Redesigning a minibinder for a GCN5-related acetyltransferase

The surface this binder covers is a run of beta strands, a neighbouring helix and the loops around them, mixing hydrophobic side chains with charged ones. It belongs to a GCN5-related N-acetyltransferase from Gloeocapsa sp. PCC 7428, and the minibinder is 63 residues long. Nothing here is measured: the structures are computed, and the effect of each replacement is inferred from the modelled interface.

Target sequence: MRSQPCMETRRLHENDLELLASAIWLLIPEEDRSDNIASDAYLKQALTDKNCYFILSEIDSTLIGYLSAFRFPAVETTSFQVYLCDIVVDKNFRRKGIGTRMIEELKRCA

Starting binder: MRKRFRNSNLEPYRDPEDGLEWFVETIVLREDEDGEIEAYVVLYNRDGDVKIVKLSDVDIDFD

Modelled complex:
Amino acid sequence: MRSQPCMETRRLHENDLELLASAIWLLIPEEDRSDNIASDAYLKQALTDKNCYFILSEIDSTLIGYLSAFRFPAVETTSFQVYLCDIVVDKNFRRKGIGTRMIEELKRCA
Amino acid sequence: MRKRFRNSNLEPYRDPEDGLEWFVETIVLREDEDGEIEAYVVLYNRDGDVKIVKLSDVDIDFD
């Protein structure tokens, strides 16, 4: 393996339940998240919904970015739209294009 | 659903064309005329005006 830091940005799927829970815990400020941990069933339902997008960025297995979005119909134009709900980047990794990388990955998945 | 997207540094965008400060309401992806998915930023100002611009056309910081 090369010694360069490995940055990965990808969409989460149903097998990424623990990773999604970790992202919420680590990246969302304590005052902005539920005191209750979301159930495995709730997270699995969200991850298996094809219209729900959860995207994560990591560097050397450290969680540094998170994006969530929803795809829904725009019937007036006979099309679909994707709305961003959250985009969060670890404050120690700002201004490095991580938010842009997550938006580009969302565009690729849509 | 009205949910402000989370960005720990939510600074207004100053548009050089009109000299006004604009706040990010959300980002929306849409398929454009040639079938490409484009990202658009929905902006609002203090007067309650709304405009939509391509993300690639503005320098908005998501950190």

In the starting model, the binder's second strand pairs with the target's backbone at Val82 and Leu84. The binder's N-terminal loop lies along target Asp86 and Ile87, and its C-terminal tail reaches target Arg94 and Arg95. Each trial alters the running best, initially this design, and replacements always refer to the binder.

Problem 1. Binder Ser8, in the N-terminal loop, only grazes target Val89 and Arg94. Does S8P make for a weaker predicted binder?

Solution. Not weaker, just about equivalent. The proline rests against target Pro29, apparently trading one marginal contact for another, and is not kept.

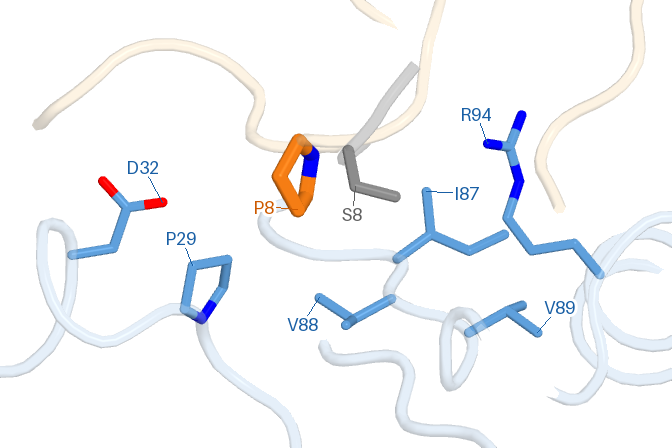
S8P, with the old side chain in gray, the new one in orange and target residues, including Pro29, Val89 and Arg94, in blue. The close-ups each come from a single predicted structure, whose polar contacts are dashed; some don't hold up in repeat predictions, and the text doesn't count them.

Problem 2. Binder Arg6 touches target Ile28, forms salt bridges with Asp32 and Asp86, and hydrogen-bonds backbone to backbone with Ile87. Would discarding R6H mean missing a better binder?

Solution. No, it is predicted to bind about the same, and Arg6 stays. Histidine gives up the salt bridges, packs against target Pro29 and Val88, and retains the backbone bond, which suggests that positive charge is dispensable here.

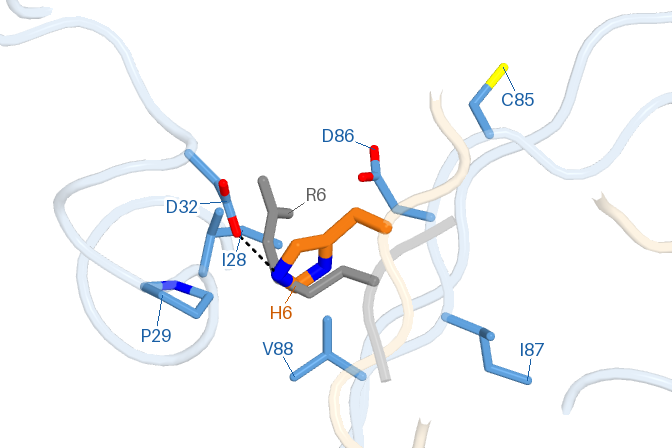
R6H among target Ile28, Pro29, Asp32, Asp86, Ile87 and Val88.

Problem 3. In the same loop, binder Arg2 has no lasting target contact, while Phe5 lies against target Ile87. Does R2Y/F5L reduce predicted binding?

Solution. No, it holds roughly level, and neither replacement is adopted. Tyr2 also finds no partner. Leu5 touches target Leu84 and Ile87, so an aliphatic side chain seems able to stand in for the ring.

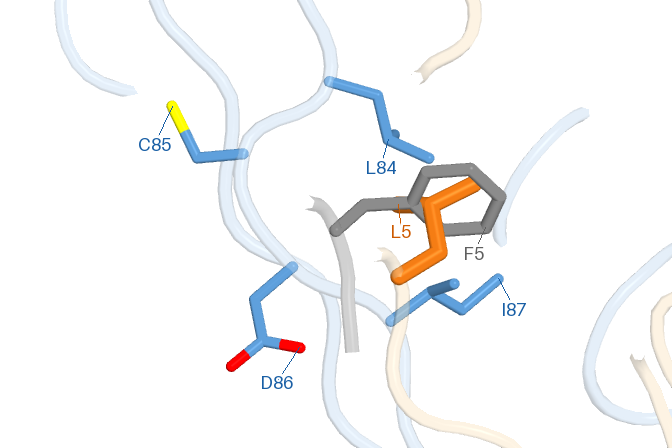
F5L beside target Leu84, Cys85, Asp86 and Ile87.

Problem 4. The binder's last residue, Asp63, packs against target Arg94 and Arg95 and hydrogen-bonds to the latter's backbone. Is it true that D63Q is expected to bind more poorly?

Solution. No, it is predicted to bind more strongly and becomes the running best. Gln63 touches target Val89 and Arg94, and its backbone bonds to the target's from Arg95 through Ile98. Removing the side-chain charge may let the chain end settle into this loop just before the helix.

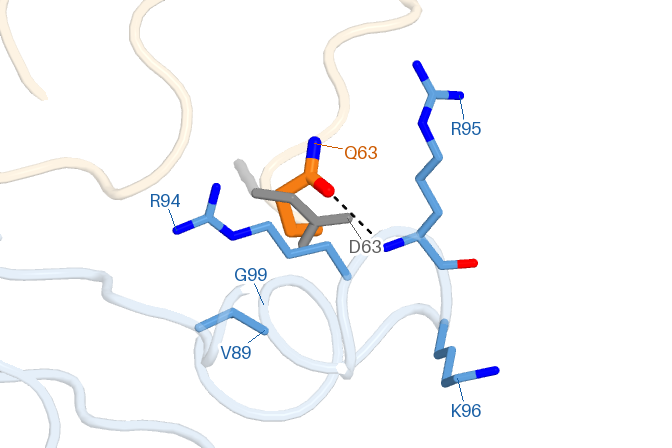
D63Q with target Val89, Arg94, Arg95, Lys96 and Gly99.

Problem 5. Binder Ser8 now hydrogen-bonds to the backbone of target Ile87 and Val89. Binder Ile27, in the second strand, pairs with target Leu84 and packs against it. Might S8V/I27K weaken the modelled binding?

Solution. Yes, greatly: no reliable complex emerges, and both are discarded. Valine removes a hydroxyl and lysine brings charge to a hydrophobic contact, so either could be responsible.

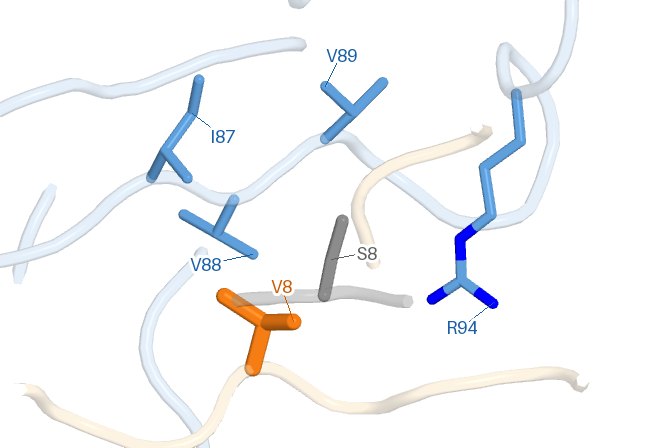
S8V near target Ile87, Val88, Val89 and Arg94.

Problem 6. Binder Asn7 lies against target Ile87, and Ala39, in the binder's third strand, just brushes target Lys107. Would passing over N7F/A39Y cost us a better design?

Solution. No, the prediction is far worse, with no dependable placement of the binder, so the pair is dropped. Large rings may crowd these sites, although their effects cannot be separated.

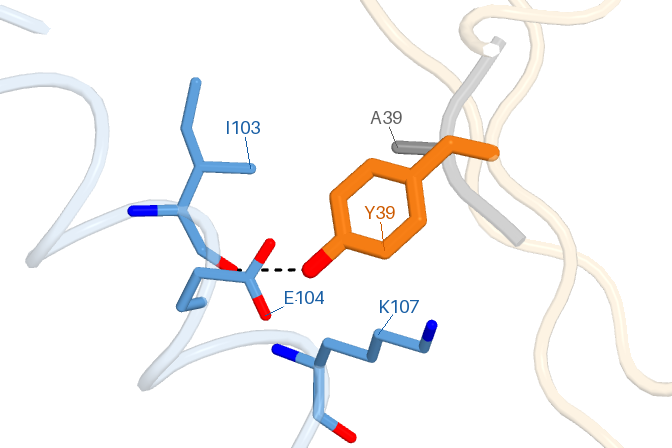
A39Y facing target Ile103, Glu104 and Lys107.

Problem 7. Binder Arg2 still has no steady partner on the target. Does R2F lower predicted binding?

Solution. Yes, and it is set aside. Phe2 makes no steady contact either, yet binder Gln63 loses its backbone bonds to target Lys96, Gly97 and Ile98. The contacts do not explain this distant effect.

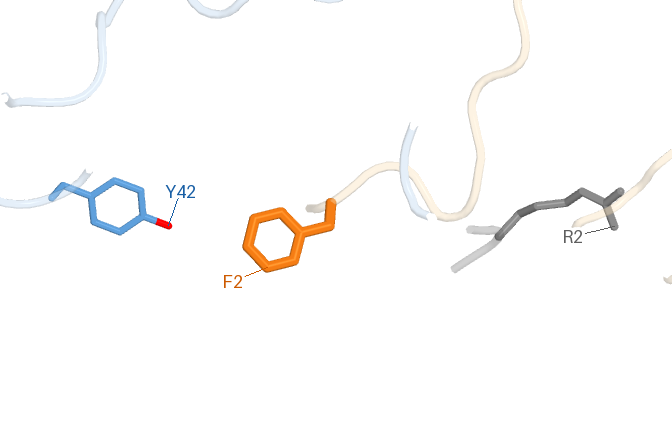
R2F with target Tyr42, the old binder laid onto the new pose.

Problem 8. Binder Asn9, in the N-terminal loop, holds no lasting contact with the target. Would a colleague be justified in expecting poorer binding from N9H?

Solution. No, predicted binding improves, and His9 joins Gln63 in the running best. It hydrogen-bonds to the backbone of target Ile87 and Val89 and packs against Val88, Val89 and Arg94. A ring that can both pack and bond probably suits this strand end, outweighing some packing lost elsewhere.

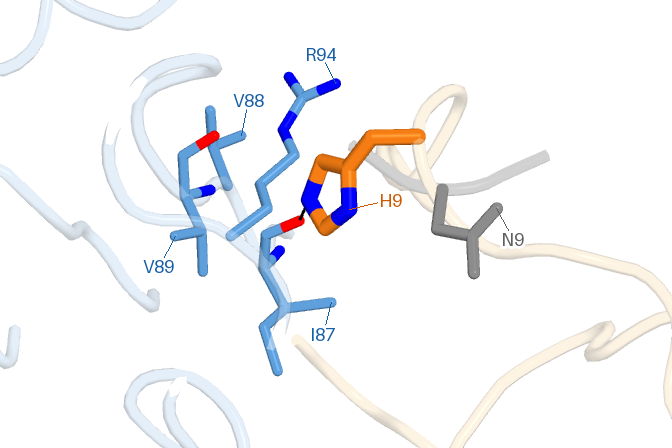
N9H alongside target Ile87, Val88, Val89 and Arg94.

Problem 9. Binder Gln63 touches target Val89 and Arg94 and bonds to the backbone from Arg95 through Ile98. Is the reversal Q63D a weaker binder in the model?

Solution. Yes, so glutamine stays. Aspartate gains a salt bridge with target Arg94 but loses the backbone bonds, and binder His9 loses its bonds to target Ile87 and Val89. The charge pair seems a poor exchange for a well-seated tail.

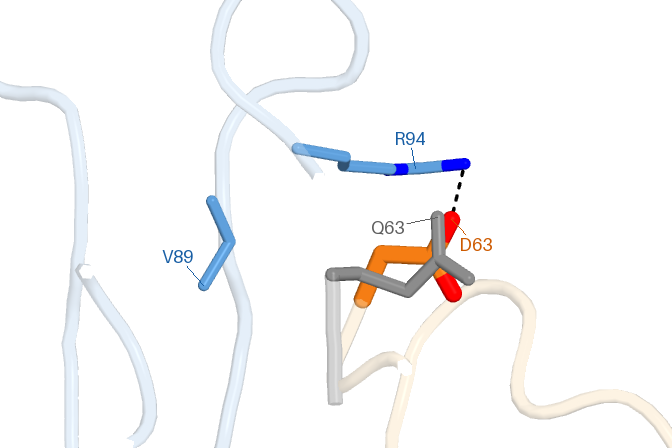
Q63D with target Val89 and Arg94, the old binder laid onto the new pose.

Problem 10. Binder Arg30, in the second strand, rests on target Gln81. If we left R30I out, would we overlook an improvement?

Solution. No, predicted binding declines, and it is left out. Isoleucine still touches target Gln81, but the N-terminal loop rearranges and binder Phe5 leaves target Leu84, Cys85 and Ile87. That lost packing may be the cost, though its link to position 30 is unclear.

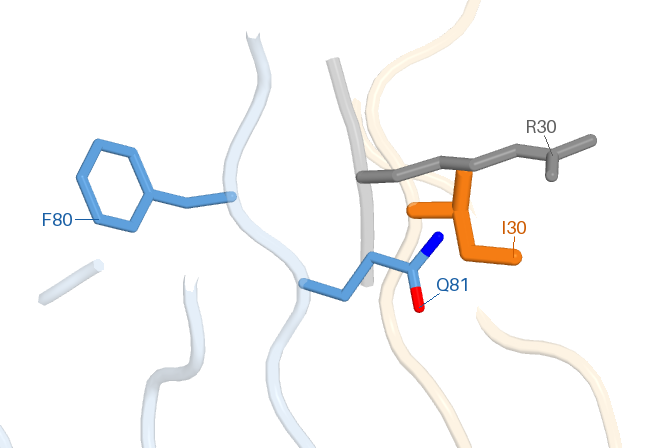
R30I next to target Phe80 and Gln81.

Problem 11. Binder Ile27 pairs with the backbone of target Leu84 and now packs against both Leu84 and Ile103. Does I27W reduce computed binding?

Solution. Yes, sharply; the model finds no trustworthy arrangement, and Ile27 remains. Tryptophan is probably too bulky to fit between the target's strand and helix while the backbones stay paired.

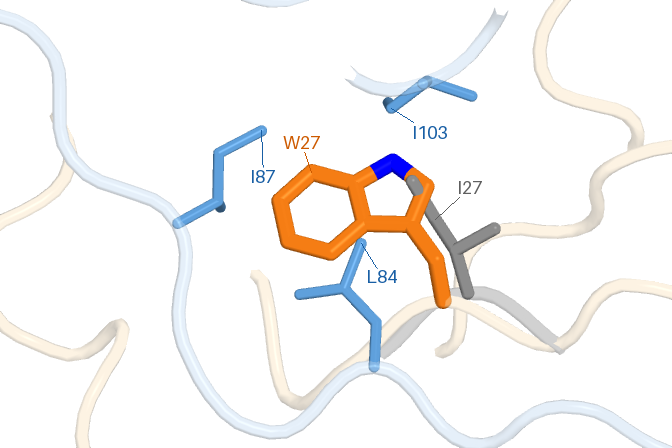
I27W with target Leu84, Ile87 and Ile103.

Problem 12. Binder Lys3, near the N terminus, has no persistent target contact at this stage. Is it fair to expect K3I to bind less well?

Solution. Yes, the prediction is worse, and lysine is retained. Ile3 finds no partner, while binder Ile27 and Leu29 lose packing with target Ile103 and Val82, respectively. Nothing at position 3 itself accounts for this.

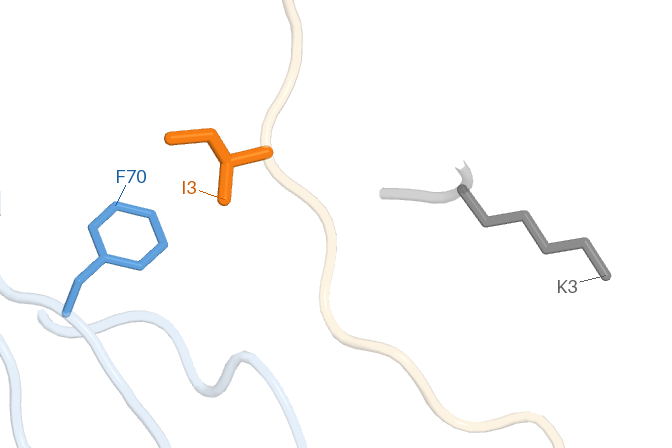
K3I with target Phe70, the old binder laid onto the new pose.

Problem 13. Binder Arg6 now touches target Asp32, forms a salt bridge with Asp86 and bonds to the backbone of Cys85 and Ile87. Binder Leu29, in the second strand, pairs with target Val82 and packs against Val82, Leu106 and Lys107. Would R6M/L29D give a weaker predicted binder?

Solution. Yes, far weaker, without a credible bound structure, and neither is kept. Since position 6 tolerated histidine, suspicion falls on aspartate in a largely hydrophobic site, but it is not tested alone.

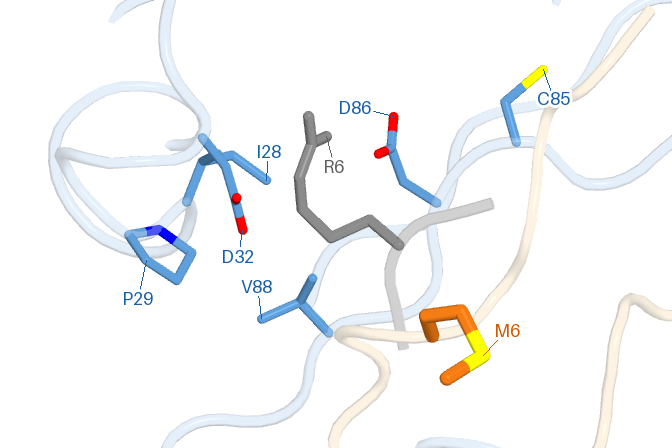
R6M near target Ile28, Asp32, Asp86 and Val88, the variant laid onto the earlier design's pose.

Problem 14. Binder Arg2 remains without a steady contact, and Ile27 pairs with target Leu84 while touching Leu84 and Ile103. Would dropping R2F/I27V mean missing a better binder?

Solution. Yes, it is predicted to bind better, and both enter the running best. Val27 keeps the pairing and packing with target Leu84, while Phe2 still has no steady partner. Binder Met1 gains target Asp32 and Arg33, and binder Ile37 gains target Ala110, although His9 loses its backbone-directed bonds. A smaller side chain at 27 may ease the fit, but R2F alone was tried only on an earlier design, so the credit stays with the pair.

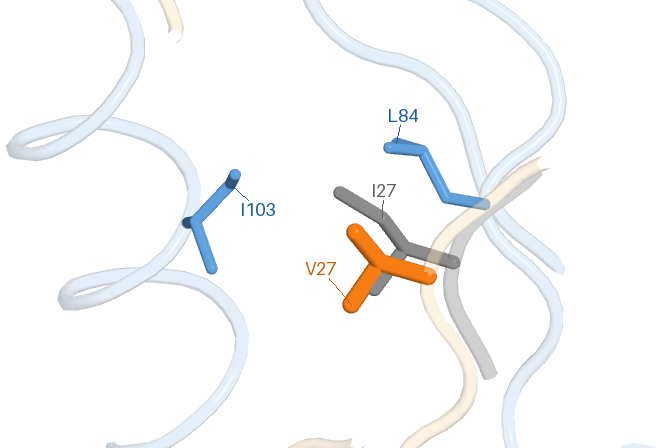
I27V with target Leu84 and Ile103.

Problem 15. Binder Glu11, in a loop, grazes target Arg95. Binder Thr26 packs against target Tyr83 and hydrogen-bonds to the backbone of Leu84, while binder Leu29 pairs with target Val82 and touches Val82, Leu106 and Lys107. Does E11Q/T26V/L29V diminish predicted binding?

Solution. Yes, by a wide margin, and the set is rejected. Gln11 has no steady contact, Val26 keeps target Tyr83 but lacks the hydroxyl to bond with Leu84, and Val29 stays paired with Val82 but no longer packs against it. Any of these losses could contribute.

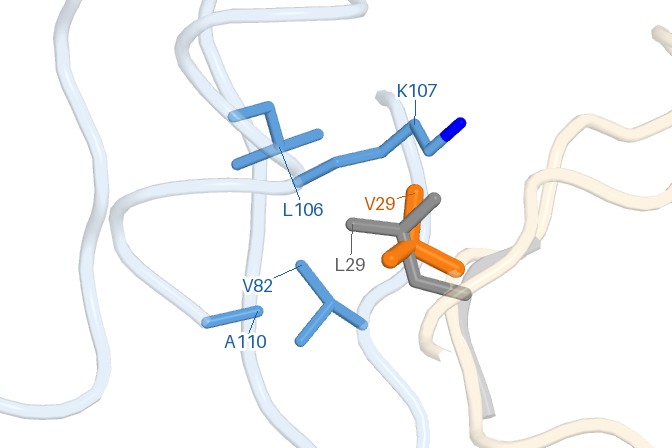
L29V among target Val82, Leu106, Lys107 and Ala110.

Problem 16. Binder Lys3 now forms a salt bridge with target Asp86. Binder Arg6 forms one with target Asp32, touches Ile28, Asp86 and Val88, and bonds to the backbone of Ile87. Binder Gln63 packs against target Val89 and Arg94 and bonds to Arg95, Lys96 and Ile98. Is it true that K3R/R6T/Q63L should bind more poorly?

Solution. Yes, much more poorly in the model, so none is carried forward. Arg3 merely skims target Asp32 and Asp86, and Thr6 bonds to Cys85, Asp86 and Ile87 without a salt bridge. Leu63 retains a backbone bond to target Arg95 and packs against Ile87, which binder Phe62 loses. Leucine may displace its neighbour, but the blame cannot be assigned.

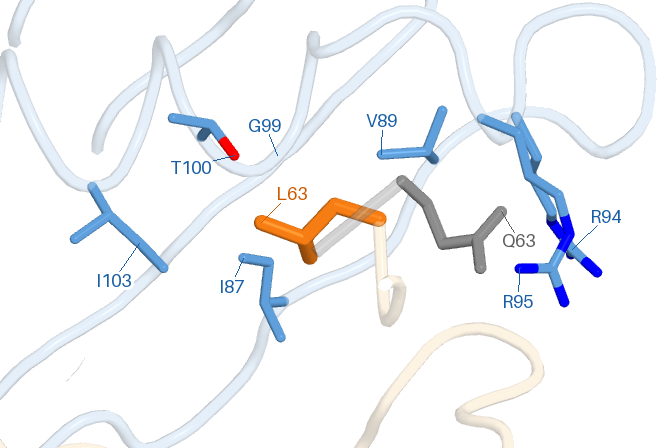
Q63L with target Ile87, Val89, Arg94, Arg95 and Ile103.

Problem 17. Binder Arg4, in the N-terminal loop, makes a salt bridge with target Asp32. Is R4K predicted to be a weaker binder?

Solution. No, it is comparable, and the running best stands. Lysine forms the same salt bridge, suggesting that either basic side chain serves.

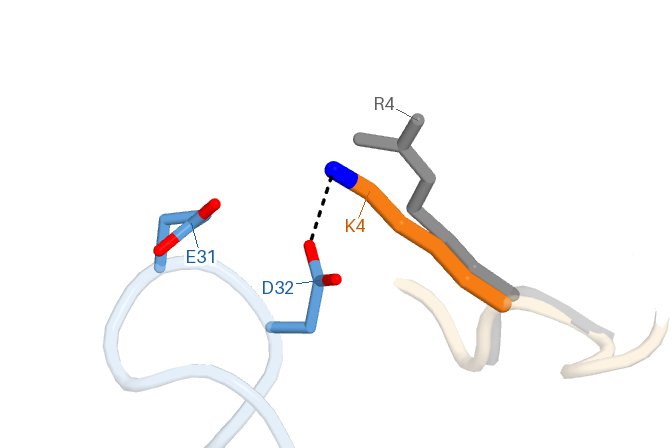
R4K beside target Glu31 and Asp32.

Problem 18. Binder Leu55, in a loop, lightly touches target Ile103, and Phe62, in the tail, packs against target Ile87, Gly99 and Ile103. Would setting L55Q/F62D aside forfeit a better design?

Solution. No, predicted binding falls steeply, and both are abandoned. The binder shifts, with Gln55 only brushing target Thr100, Ile103 and Glu104, and Asp62 only brushing Arg95, Lys96 and Gly97. Together these polar residues probably strip a hydrophobic patch of its cover.

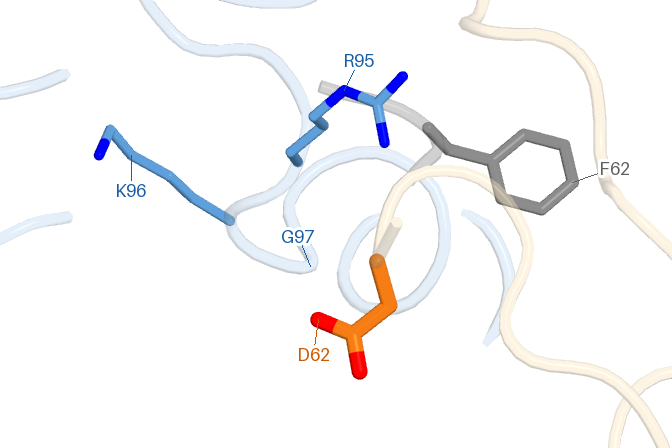
F62D with target Arg95, Lys96 and Gly97, the old binder laid onto the new pose.

Problem 19. Binder Arg6 touches target Ile28, Asp86 and Val88, with a salt bridge to Asp32 and a backbone bond to Ile87. Binder His9 packs against target Val88 and Arg94, and binder Gln63 touches target Val89 and Arg94 while bonding to Arg95, Lys96 and Ile98. Does R6V/H9G/Q63G reduce predicted binding?

Solution. No, it increases it, and all three are kept. Val6 packs against target Ile28, Asp32 and Asp86, its backbone bonding to Asp86 and Ile87. Gly9 has no steady contact, and Gly63 retains only its backbone link to target Arg95. Meanwhile binder Lys3 gains a bond to target Cys85, binder Ser8 to target Arg94, and binder Leu55 packs against target Ile103. Smaller side chains may let both ends of the binder settle, though no single replacement can be credited.

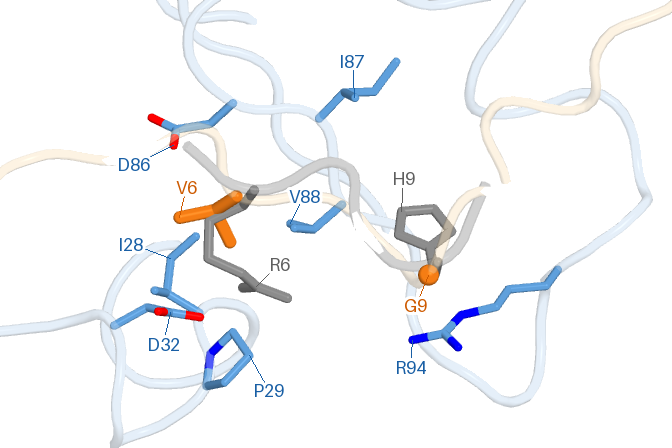
R6V and H9G with target Ile28, Asp32, Asp86, Ile87, Val88 and Arg94.

That design is the best overall. It differs from the start by R2F/R6V/N9G/I27V/D63G, has a confidently modelled interface, and is predicted to bind far better.

Final binder: MFKRFVNSGLEPYRDPEDGLEWFVETVVLREDEDGEIEAYVVLYNRDGDVKIVKLSDVDIDFG

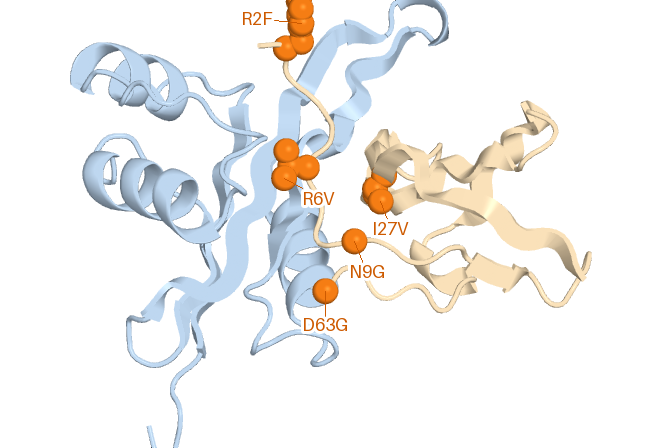
The whole final complex, with the target pale blue, the binder pale orange and side chains that differ from the start as orange spheres.

The predictions favor a binder whose second strand stays paired with target Val82 and Leu84. Position 27 suits a compact hydrophobic residue, valine or isoleucine, whereas tryptophan fares badly, as does a variant containing lysine. The favored designs keep Thr26 bonded to target Leu84, Leu29 against target Leu106 and Lys107, and Arg30 on target Gln81. They also cover target Ile87 and Ile103 with hydrophobic side chains from binder positions 5, 55 and 62.

In the N-terminal loop, the predictions favor Lys3 and a basic residue at 4, facing target Asp86 and Asp32, with backbone bonding to target Ile87. Binder position 6 need not be charged, and positions 9 and 63 do well as histidine and glutamine or, alongside Val6, as glycines. Aspartate at 63 is disfavored, as are combinations that put acids at 29 or 62 or large rings at 7 and 39.